Substitutions in a minibinder against an Oscillibacter Pleckstrin homology domain protein

The target is a bacterial Pleckstrin homology domain-containing protein from Oscillibacter.

Target sequence: MKFCPLKTAAGEPAALAAEYRTARKTDVFRLGERHLFFRKRMTAYYVSYGEIDRFFRRVLMVPVRVSCCGGEMAVEHIVLCSGGEELAVVLLADPRTASSVMEALKERAPHAECVKPPDRDGGENG

Starting binder sequence: GAEERRLQRLYMRLAKKVVEAADAVAAKYGPPDDDQAKTLKKVLRRILAALPRDSAAEQKRVLDFMIQLVGEVFSPGEFSEFMRLAGQ

Every structure and outcome here is a computed prediction, and none has been confirmed by experiment.

(1) Carrying D to E at position 34 and Q to A at position 36, the binder is predicted to bind better than the starting design. The longer loop residue E34 keeps the salt bridge and backbone hydrogen bond to target R41 and also reaches target R39 and K40. In helix 2, binder A36 still rests on target K40 but gives up glutamine's hydrogen bond to the backbone of target L91. Either substitution could account for the gain, and this mutant becomes the incumbent, the design on which further substitutions are made.

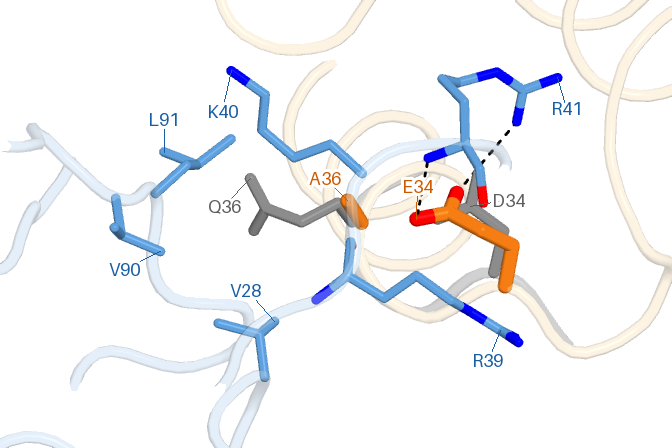
Positions 34 (D to E) and 36 (Q to A), with old side chains gray, new ones orange, and target residues including R39, K40, R41 and L91 blue. Dashes in these pictures mark polar contacts in a single prediction; a bond that most other predictions lack is treated as absent in the text.

(2) With E to Q at position 34 and F to W at position 74, the binder is predicted to hold the target far less firmly. Both original residues lie against target R41, but the mutant cannot be placed reliably, so its contacts are unknown. Removing the negative charge or crowding that arginine with tryptophan might be responsible. The incumbent stays.

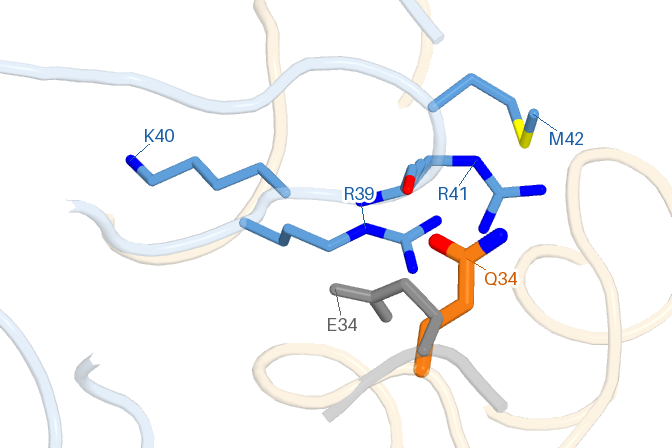
E to Q at position 34, beside target R39, K40, R41 and M42.

(3) Once E to D at position 34 and T to A at position 39 are in place, the binder is expected to bind more tightly. Binder D34 retains the salt bridge and hydrogen bond to target R41, so either acid can supply them. In helix 2, threonine touches target V28, L91, L92 and A93, whereas alanine touches only A93. A smaller side chain may let the helix settle more comfortably, though its effect is not isolated. Both substitutions pass into the new incumbent, alongside binder A36.

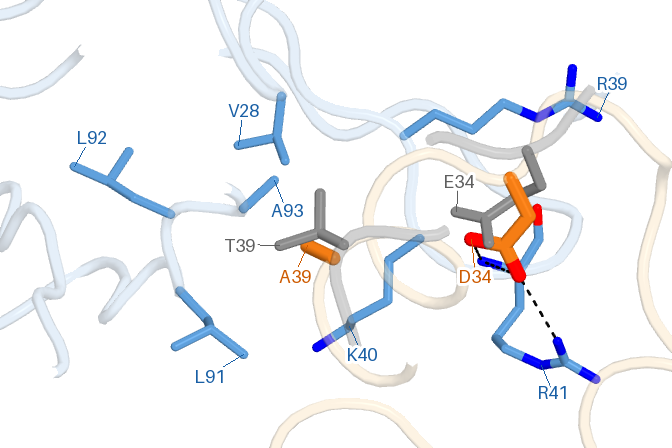
T to A at position 39 and E to D at position 34, with target V28, R41, L91 and A93.

(4) Placing P to H at position 31 and D to W at position 35 within the binding region disfavors predicted binding. In the binder's loop, H31 hydrogen-bonds to target R39 but lacks proline's packing against target R41 and M42. Binder W35 spreads over target V28, F38, V90 and L91, at the price of aspartate's salt bridges to target K25 and R30. The added nonpolar contact may not repay these losses, and neither substitution is kept.

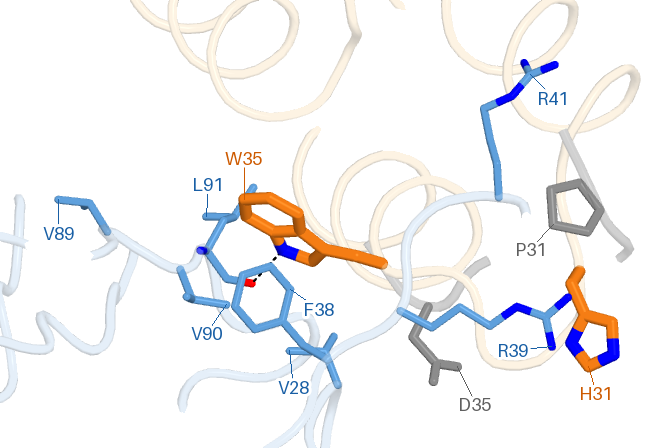
D to W at position 35 and P to H at position 31, with target V28, F38, R39 and L91.

(5) The mutant with D to Y at position 33 and V to W at position 73 is probably a much worse binder, by prediction. Binder Y33 loses the salt bridge to target R39 and finds no lasting partner. Binder V73 only grazes the target, while W73 presses against target K40, V90 and L91. Binder P31 also leaves target R39 and R41, which suggests a displaced loop. The incumbent stands.

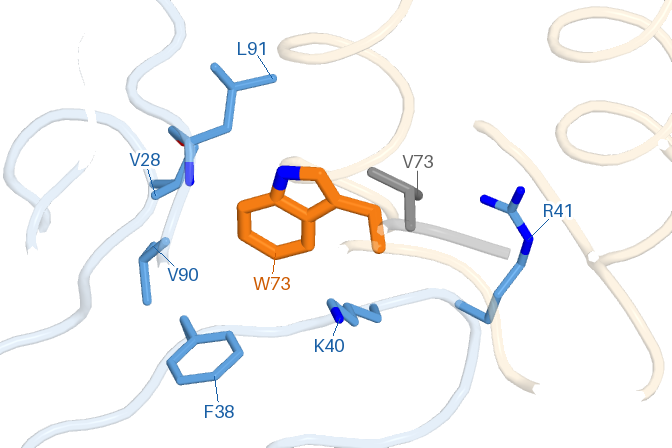
V to W at position 73, near target K40, R41, V90 and L91.

(6) Built from the incumbent with K to Y at position 42 and V to I at position 43, this mutant is predicted to be the far weaker binder. In helix 2, Y42 leans on target A93, which lysine hardly reaches. Binder I43 keeps valine's contact with target L91 but loses target V75. Isoleucine may fit this patch poorly, but such modest changes do not explain so large a drop. The pair is dropped.

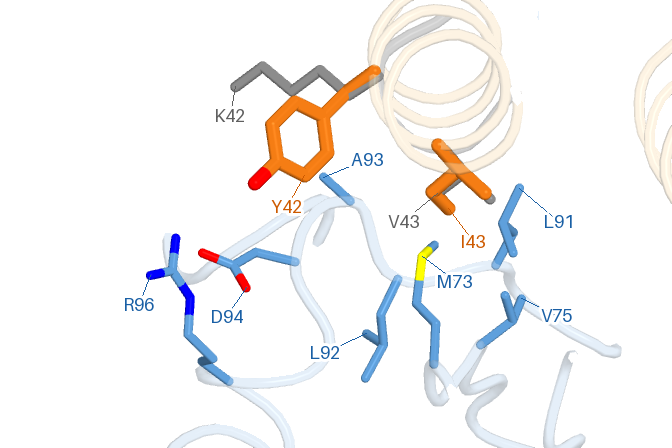
V to I at position 43 and K to Y at position 42, with target M73, V75, L91 and A93.

(7) Carrying P to A at position 31 and L to Y at position 40, the binder is predicted to bind far worse than the incumbent. Binder A31 touches target R41 but loses proline's contacts with target R39 and M42. Binder Y40 makes fuller contact with target L91 than leucine does, while the backbone of binder V25 loses its hydrogen bond to target R41. Proline's rigid ring may help shape the loop, consistent with mutant 4, although the bulky tyrosine could also be costly.

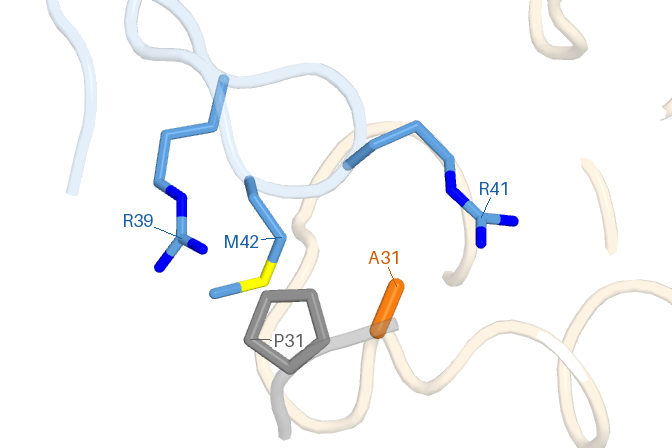
P to A at position 31, beside target R39, R41 and M42.

(8) With G to E at position 30 and A to F at position 39, the binder's modelled hold on the target is much looser. Position 30 remains at the fringe of target R41. Binder F39 extends beyond target A93 to L91 and P95, but binder D34 loses its packing and backbone hydrogen bond to target R41, and binder D35 leaves target V28. The large ring plausibly props the start of helix 2 away from the target. Neither substitution is retained.

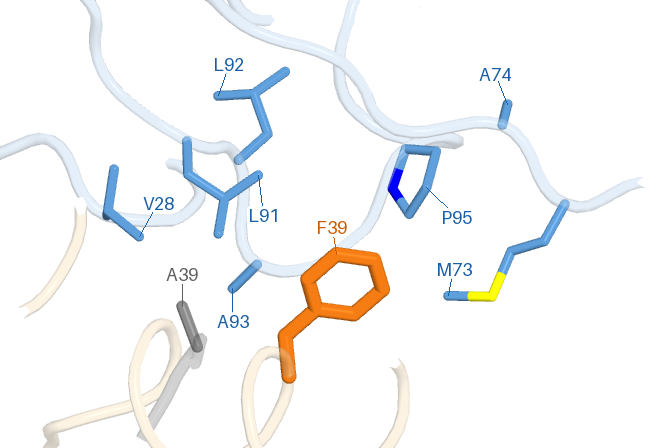
A to F at position 39, with target V28, L91, A93 and P95.

(9) Once A to L at position 26 and L to V at position 51 are in place, the binder is expected to bind more loosely. In the incumbent, the backbones of V25 and A26 in helix 1 hydrogen-bond to target R41. Those bonds disappear, as does the packing of binder F74 on that arginine. Position 51 only brushes target R65 before and after, so a disturbance by L26 is the likelier cause. The incumbent is unchanged.

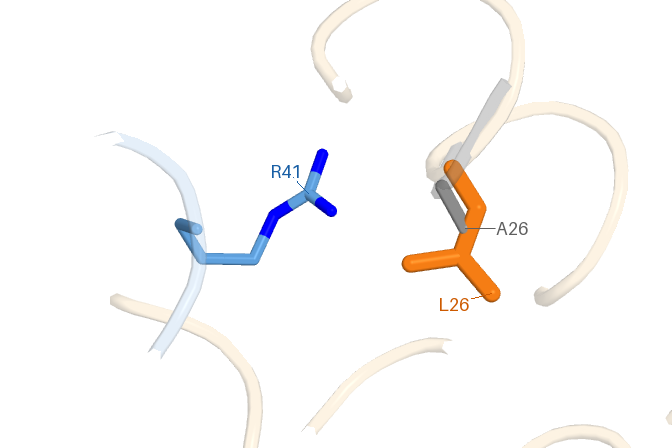
A to L at position 26, beside target R41.

(10) Placing V to A at position 43 and I to L at position 47 within helix 2 strongly disfavors predicted binding. Binder A43 loses target V75 and scarcely reaches target L91, while binder L47 adds target V62 and V75 to the existing contact with M73. Backbone hydrogen bonds to target R39, R41 and R65 also go. Together with mutant 6, this hints that valine is the size that suits position 43, and the incumbent keeps it.

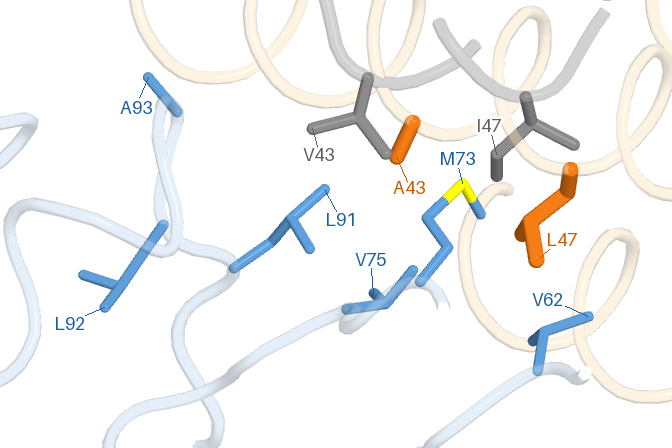
I to L at position 47 and V to A at position 43, with target V62, M73, V75 and L91.

(11) The mutant with A to L at position 26 and A to V at position 39 is, as modelled, probably a much worse binder. Binder L26 again comes with the loss of helix 1's hydrogen bonds to target R41. Binder V39 touches target V28, L91, L92 and A93, as the similarly shaped threonine does, and binder A36 loses its backbone bond to target R39. The drop exceeds that of mutant 9, suggesting a separate cost for bulk at position 39. Both alanines stay.

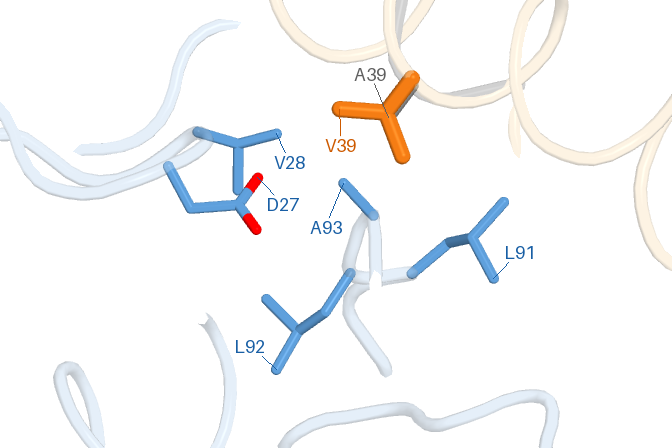
A to V at position 39, with target V28, L91, L92 and A93.

(12) Built from the incumbent with P to A at position 52 and L to F at position 69, this mutant is predicted to be the weaker binder. In helix 3, F69 covers target L60, V62, V75 and H77, where leucine makes little contact. However, binder A52 loses proline's contact with target P63, and the backbones of binder A49 and A50 release target R65. A rearranged loop may outweigh the new aromatic packing, and the mutant is set aside.

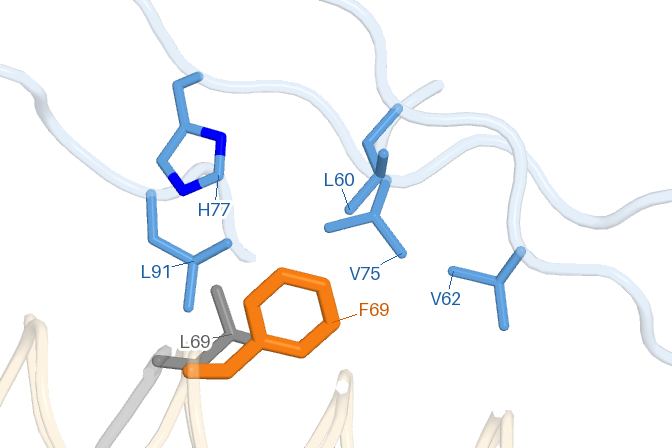
L to F at position 69, with target L60, V62, V75 and H77.

(13) Carrying R to D at position 53 and V to A at position 62, the binder is predicted to bind better than the incumbent. Binder R53 puts a positive charge close to target R65. Aspartate keeps the contact and plausibly relieves the repulsion, although no salt bridge appears. Binder A62 largely withdraws from target V62 and P63, while binder I47 shifts from target M73 to target V62, and binder L40 and A50 gain target L91 and C68, respectively. The substitutions share the credit, and this mutant becomes the incumbent.

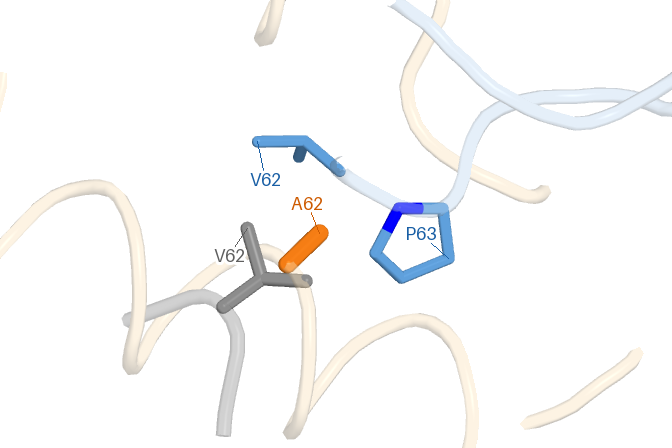
V to A at binder position 62, beside target V62 and P63.

(14) With D to Y at position 33 and L to Y at position 51, the binder is predicted to hold the target about as firmly. Binder Y33 again forfeits the salt bridge to target R39, and position 51 loses its backbone hydrogen bond to target R65. New packing of binder Y29 on target R41 may compensate. Since Y33 is tolerated here, W73 looks the likelier problem in mutant 5, though the backgrounds differ. The incumbent is retained.

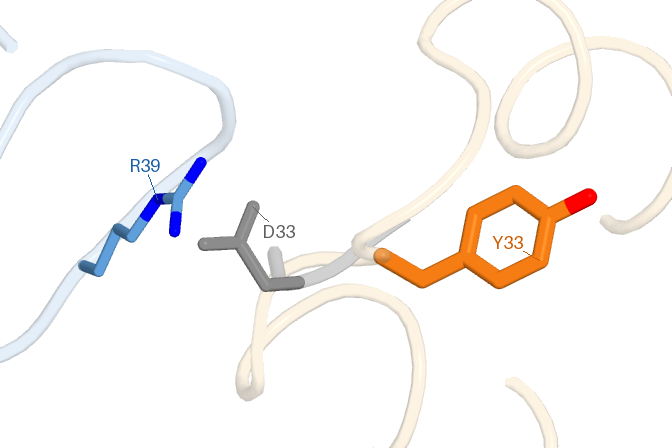
D to Y at position 33, beside target R39.

(15) Once A to K at position 39 and F to Y at position 74 are in place, the binder is expected to bind far more loosely. No trustworthy arrangement of the complex emerges, so only the old contacts offer clues. Binder A39 sits against target A93, and binder F74 skims target R41. A long, charged lysine would plausibly suit the largely nonpolar site poorly, but the tyrosine may contribute too. Neither goes forward.

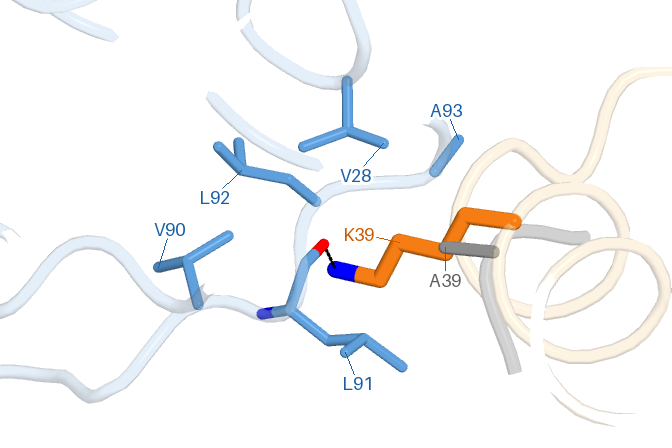
A to K at position 39, with target V28, L91, L92 and A93.

(16) Placing R to A at position 61 and L to H at position 69 within helix 3 strongly disfavors predicted binding. Position 61 is marginal to target P63 with either residue. Binder H69 trades leucine's contact with target V75 for packing on target H77 and L91 and a hydrogen bond to that histidine. Burying a polar ring may cost more than the bond returns, although an indirect role for binder R61 remains possible. The incumbent holds.

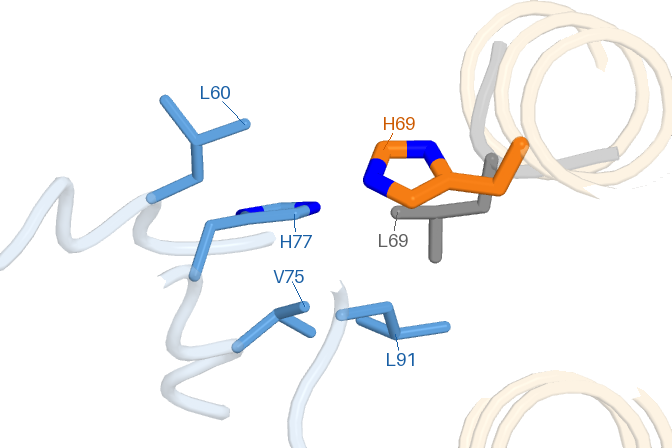
L to H at position 69, with target L60, V75, H77 and L91.

(17) The mutant with L to Q at position 51 and P to Q at position 52 is probably a much worse binder, as computed. Binder Q51 loses the backbone hydrogen bond to target R65, and binder Q52 abandons proline's packing on target P63 and V64. Hydrogen bonds from binder R46 to target A93 and from binder A49 to target R65 vanish too. As in mutant 12, removing proline may unsettle the loop that lines up these groups.

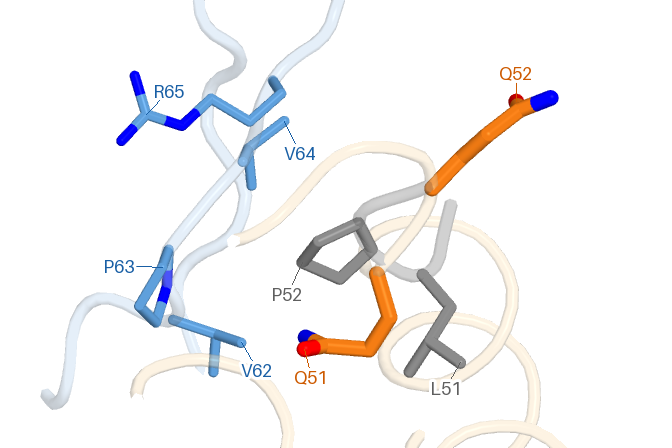
P to Q at position 52 and L to Q at position 51, with target V62, P63, V64 and R65.

The best design overall is mutant 13, which has a confidently modelled interface and is predicted to bind far better than the start. It carries Q to A at position 36, T to A at position 39, R to D at position 53 and V to A at position 62.

Final binder sequence: GAEERRLQRLYMRLAKKVVEAADAVAAKYGPPDDDAAKALKKVLRRILAALPDDSAAEQKRALDFMIQLVGEVFSPGEFSEFMRLAGQ

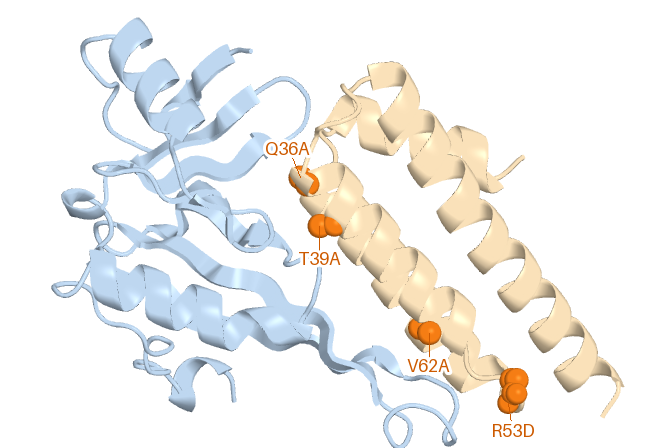
The whole final complex, with the target pale blue, the binder pale orange and side chains that differ from the start as orange spheres.

The predictions favor a binder that meets this target's basic residues with acids: binder D34 (or glutamate) and E78 at target R41, and binder D35 at target K25 and R30. The acid at position 33 appears more dispensable. Across the nonpolar surface of target L60, V62, V75 and L91, they favor the hydrophobic set of binder L40, V43, I47, F65 and L69. Alanine suits binder positions 26, 36 and 39, where the helices approach the target closely. Prolines at 31 and 52 appear to support the nearby backbone hydrogen bonds to target R41 and R65.

Because the substitutions come in pairs, advice on any single position is an inference. On that basis, the predictions argue against bulk at binder positions 26, 39 and 73, resizing the valine at 43, a polar residue at 69, a positive charge at 53, and the loss of either proline. Larger side chains often gain local contacts while hydrogen bonds disappear elsewhere, and the predictions generally favor preserving the fit of the whole interface.